Student: Which surface of the target, a DUF4286 domain-containing protein from Bacteroidota, does this 86-residue minibinder cover?

The target sequence is: MLLYNVTFGVDKQIEQEWLLWMRENYIPAMMNTGTFISYKMYKVLTHEEEASVSYSVQCFAPSIEHVLQYLNEFAPKLVEAHRIRFKDQHVAFNTLLEEV

The starting binder is: MSKIERILLRLINEGLGLKPTEELSLRYDPEKIILAVVITDPDAPDKGDGGVIVKALMGPDEPLVDSDIKKVAAAVVAYILLMLNQ

Tutor: It covers a face built mostly of strands, with loops and some helix at the margins. The binder meets it with its second helix, third strand and nearby loop residues. All structures and binding outcomes here are computed, not measured.

Student: Binder Asp68 rests against target Val91. Would the Asp68Asn candidate bind less well than the start?

Tutor: No, it is predicted to bind better, and becomes the reference, the best design so far and the base for further edits. Asn68 keeps the same contact. Shedding a charge beside a hydrophobic side chain may be what helps.

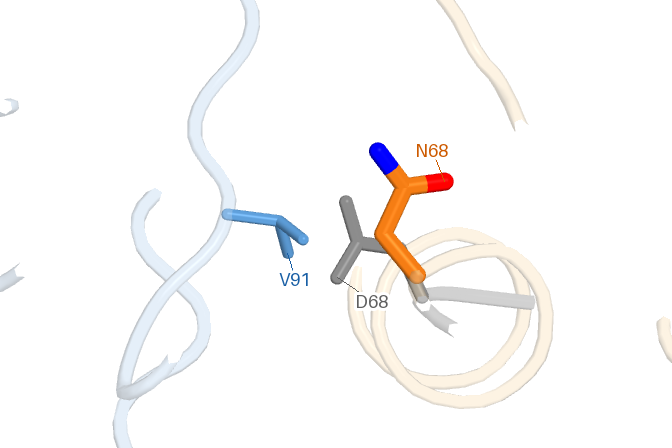
Asp68Asn beside target Val91, with the old side chain gray, the new one orange and target residues blue. These views use one predicted model apiece and draw its polar contacts as dashes; the discussion ignores those that don't recur across predictions.

Student: Binder Leu82 grazes target Thr46, Ser56 and Gln58. Does Leu82Tyr retain, exceed or fall short of the reference's binding?

Tutor: It retains it in the prediction, so the reference stands. Tyrosine only brushes target Tyr42, Val44 and Gln58, apparently gaining little from its ring.

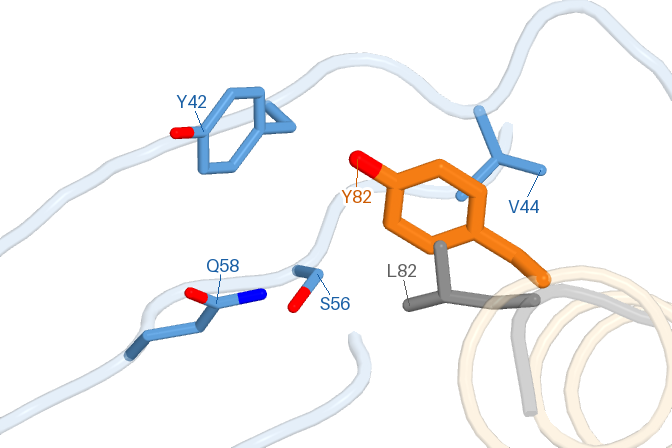
Leu82Tyr with target Tyr42, Val44, Ser56 and Gln58.

Student: Met58, on the binder's third strand, lies against target Phe93 and Thr95. How does Met58Phe change affinity?

Tutor: It is predicted to lower it sharply, and no reliable bound arrangement emerges. A rigid ring may not fit where flexible methionine does.

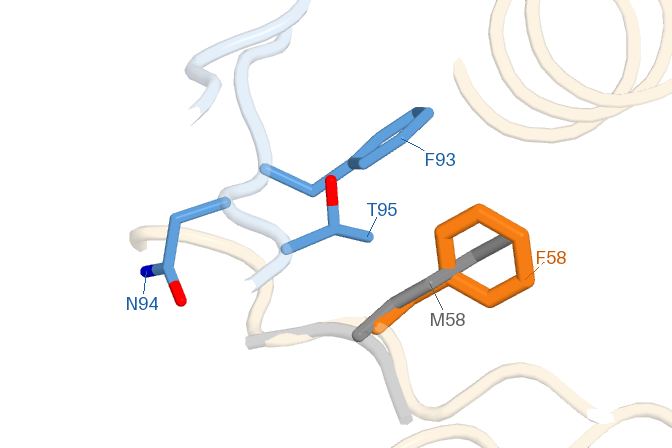
Met58Phe with target Phe93, Asn94 and Thr95.

Student: Back to binder Leu82 and its glancing contacts. Up, down or flat: how does Leu82Ile affect binding?

Tutor: Down, as modelled, although isoleucine now presses against target Val44. The contacts don't explain the loss; perhaps branching near the backbone suits the helix less well.

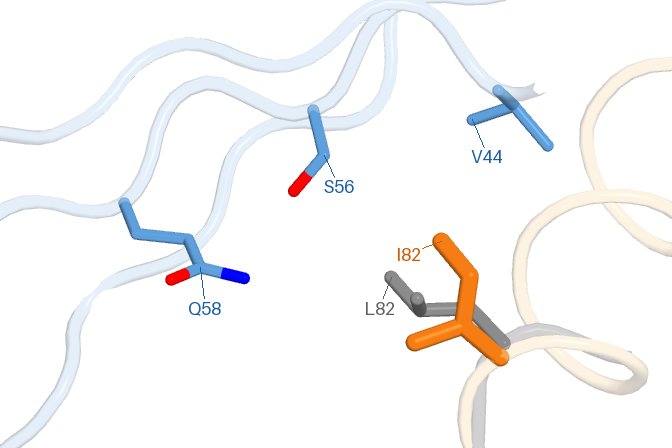
Leu82Ile with target Val44, Ser56 and Gln58.

Student: Val76, in the binder's second helix, touches target Phe93. How's binding affected by Val76Arg?

Tutor: Very negatively, by prediction, with no convincing placement of the binder. A long, charged side chain probably fits poorly in this hydrophobic spot.

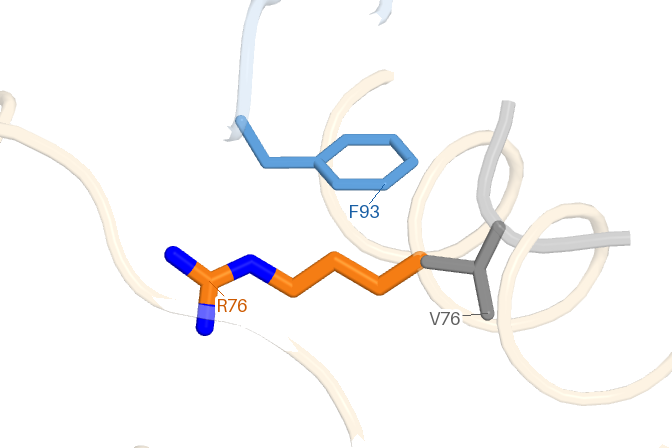
Val76Arg with target Phe93.

Student: Ala74, on that helix, meets target Glu49. Is the Ala74Lys candidate a stronger binder?

Tutor: No, it is predicted to be weaker, even though lysine keeps the contact and adds a salt bridge to Glu49. That pairing may not repay the cost of immobilizing lysine and stripping away its water.

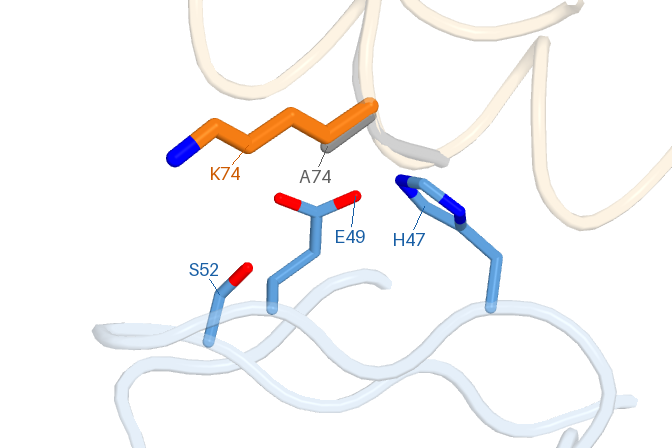
Ala74Lys with target His47, Glu49 and Ser52.

Student: One helical turn along, binder Ala78 sits against target Val44. Would Ala78Val bind less well than the reference?

Tutor: Yes, far less well in the prediction, which finds no dependable pose. The space probably has room for little more than alanine's methyl group.

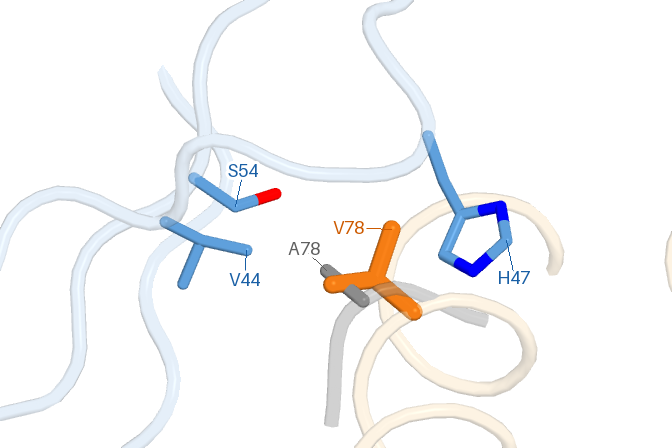
Ala78Val with target Val44, His47 and Ser54.

Student: In the reference, binder loop residue Glu62 leans on target Arg83. Does Glu62Asp retain, exceed or fall short of that design's binding?

Tutor: It is predicted to exceed it, and joins Asp68Asn in the reference. Asp62 forms a salt bridge with Arg83, and binder Asp61 gains a backbone hydrogen bond to the same arginine. The shorter acid may hold the loop and arginine in better alignment.

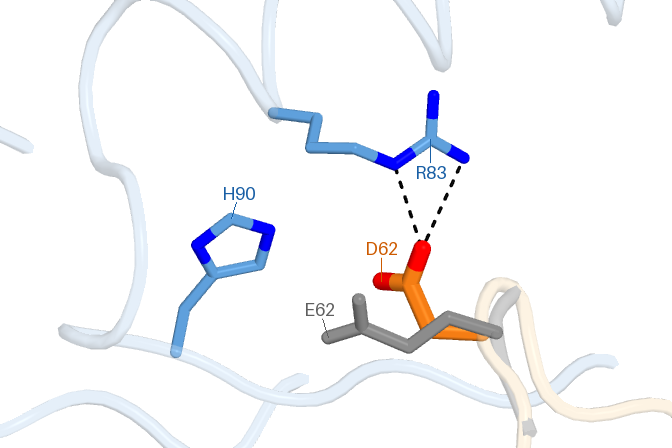
Glu62Asp with target Arg83 and His90.

Student: Tyr79, in the binder's second helix, spans target Phe93 and Thr95. How does Tyr79Ala change affinity?

Tutor: Predicted affinity drops steeply. Ala79 still touches Phe93, as binder Ala75 now does, but binder positions 79 and 58 both lose Thr95. Removing the ring probably leaves that patch uncovered.

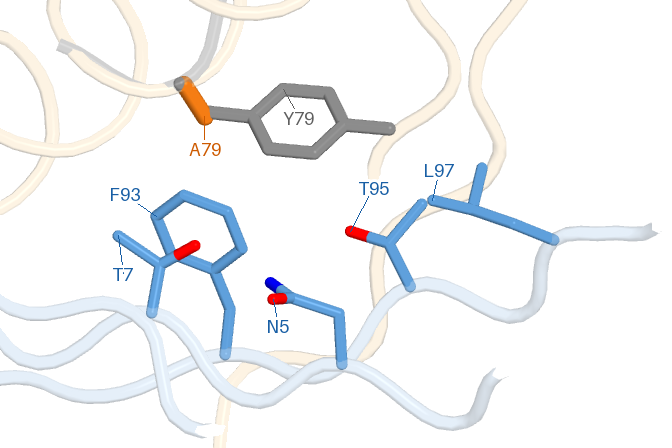
Tyr79Ala with target Asn5, Thr7, Phe93, Thr95 and Leu97.

Student: And Tyr79Arg, replacing that same ring: is binding up, down or flat?

Tutor: Down in the prediction, though less severely than with alanine. Binder Arg79 and Ala75 touch target Phe93, but position 79 loses target Thr95, and binder Asp61 loses its hydrogen bond to target Arg83. Arginine's bulk seems only a partial substitute for tyrosine.

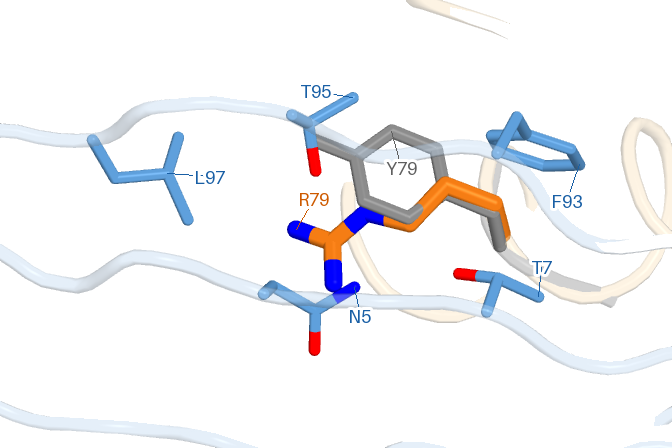
Tyr79Arg with target Asn5, Thr7, Phe93, Thr95 and Leu97.

Student: Binder Ala75, also helical, lightly contacts target Thr7, Gly9, Ser54, Val91 and Phe93. How's binding affected by Ala75Glu?

Tutor: The computed effect is strongly negative, with no trustworthy complex. Alanine faces the target's strands closely, so glutamate would probably crowd them and bury an unpaired charge.

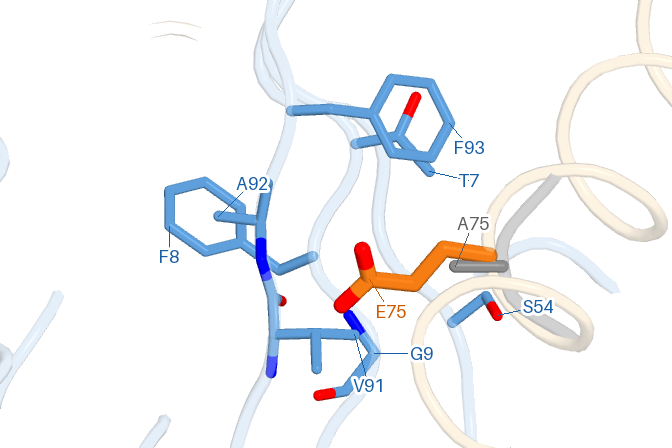
Ala75Glu laid onto the reference's pose, with target residues including Thr7, Gly9, Ser54, Val91 and Phe93.

Student: Gly59, on the binder's third strand, hydrogen-bonds through its backbone to target Asn94. Is Gly59Phe a stronger binder?

Tutor: No, it is modelled as weaker. Binder Phe59 and Leu57 take over contact with target Phe93 from binder Met58 and Pro60. The Asn94 hydrogen bonds pass to Met58, and binder Asp61 loses target Val79. This suggests the strand shifts to accommodate the ring.

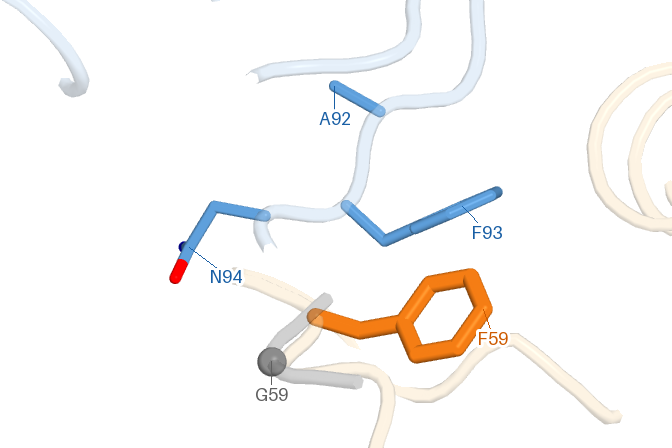
Gly59Phe with target Ala92, Phe93 and Asn94.

Student: Return to binder Val76, against target Phe93. Would Val76Asn bind less well than the reference?

Tutor: Yes, predicted binding is much poorer, and the binder's placement is uncertain. Asparagine is near valine's size, so its polarity is a likelier problem than its bulk.

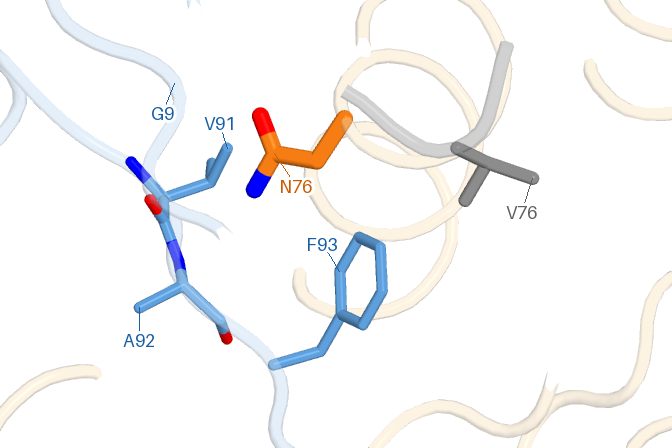
Val76Asn laid onto the reference's pose, with target Gly9, Val91, Ala92 and Phe93.

Student: With Val76Tyr at that same contact, does binding match, exceed or fall short of the reference's?

Tutor: It is predicted to fall far short, again without a settled pose. Aromatic rings can pair well, but tyrosine is probably too large here.

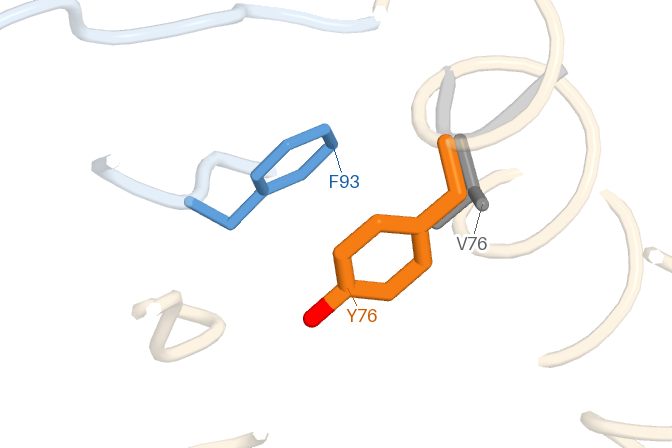
Val76Tyr with target Phe93.

Student: Pro60, on the binder's third strand, also touches target Phe93. How does Pro60Phe change affinity?

Tutor: It is expected to raise it, and the edit enters the reference. Phe60 keeps the Phe93 contact, while binder Met58 loses target Thr95. Ring-to-ring packing may help, as may freeing the strand from proline's constraints.

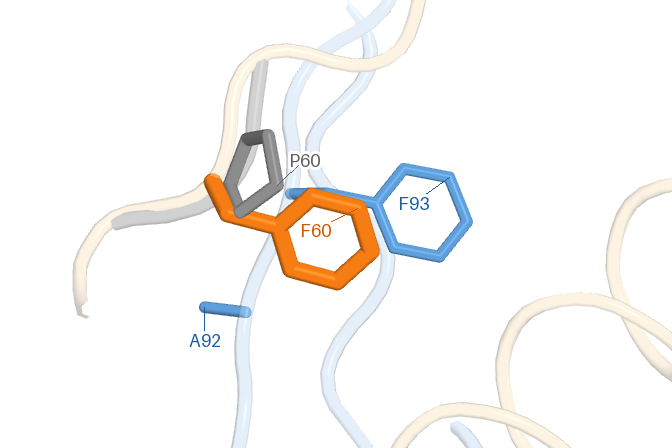
Pro60Phe with target Ala92 and Phe93.

Student: On that strand, binder Leu57 just skims target Asn94 and Thr95. Up, down or flat for Leu57Phe?

Tutor: Flat, as computed, so leucine stays. Phenylalanine makes the same faint contacts, probably lying too far out to matter.

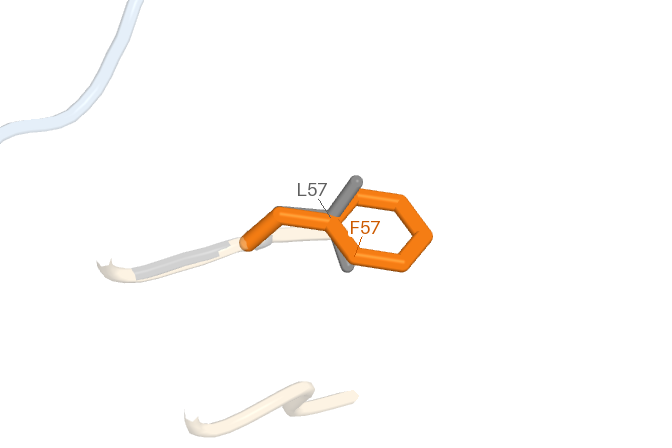
Leu57Phe, with no target residue close enough to be drawn.

Student: Binder loop residue Asn85 scarcely reaches target Thr46. How's binding affected by Asn85Ile?

Tutor: It isn't, really, in the prediction, and the reference stands. Isoleucine has no consistent target contact, suggesting a peripheral position. Elsewhere, binder Asp61 gains packing against target Arg83, to no evident benefit.

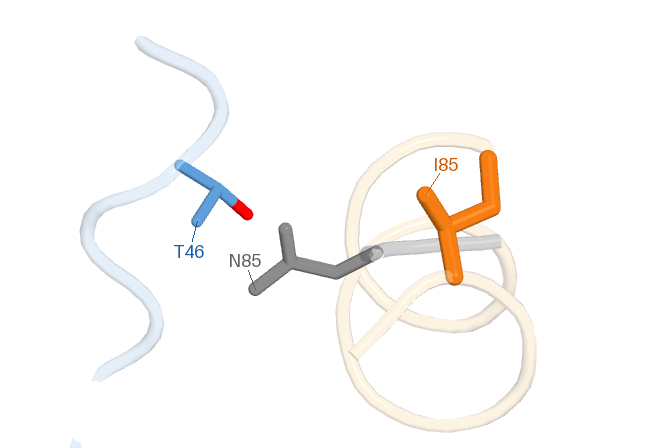
Asn85Ile with target Thr46.

Student: Which candidate ranks best overall?

Tutor: Asp68Asn/Glu62Asp/Pro60Phe, which has a confidently modelled interface and is predicted to bind far better than the start.

Its sequence is: MSKIERILLRLINEGLGLKPTEELSLRYDPEKIILAVVITDPDAPDKGDGGVIVKALMGFDDPLVDSNIKKVAAAVVAYILLMLNQ

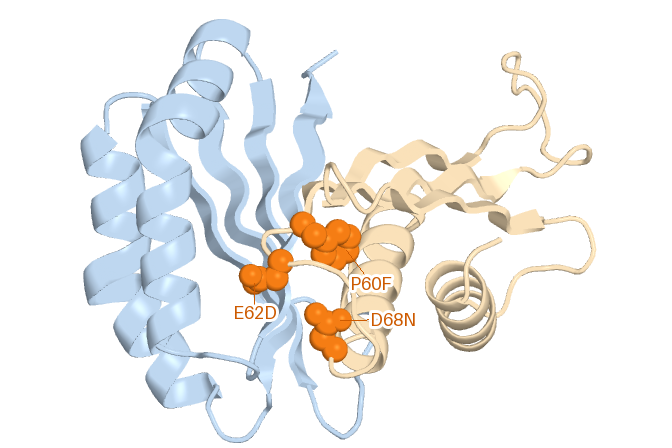
The whole final complex, target pale blue and binder pale orange, with the Asp68Asn/Glu62Asp/Pro60Phe side chains as orange spheres.

Student: So what does this target want from a binder?

Tutor: The predictions favor a fitted hydrophobic cluster around target Phe93, made of the binder's flexible Met58, compact Val76 and aromatic Phe60 and Tyr79, with the tyrosine also reaching target Thr95. They favor small residues where the chains seem closest: binder Ala75, Ala78 and Gly59. The backbones of binder Gly59 and Asp61 pair with target Asn94 and Ala92, respectively.

Around that core, they prefer a short acid at binder position 62 for target Arg83, and a neutral amide at 68 beside target Val91. Binder Lys71 forms a salt bridge with target Asp11, though no candidate tests its importance.

On the binder, they argue against polar or bulky replacements at 76, rings at 58 or 59, larger residues at 75 or 78, and losing the ring at 79. Lysine at 74 and isoleucine at 82 both add an interaction yet lower predicted binding, so a new contact alone is no reason to keep an edit.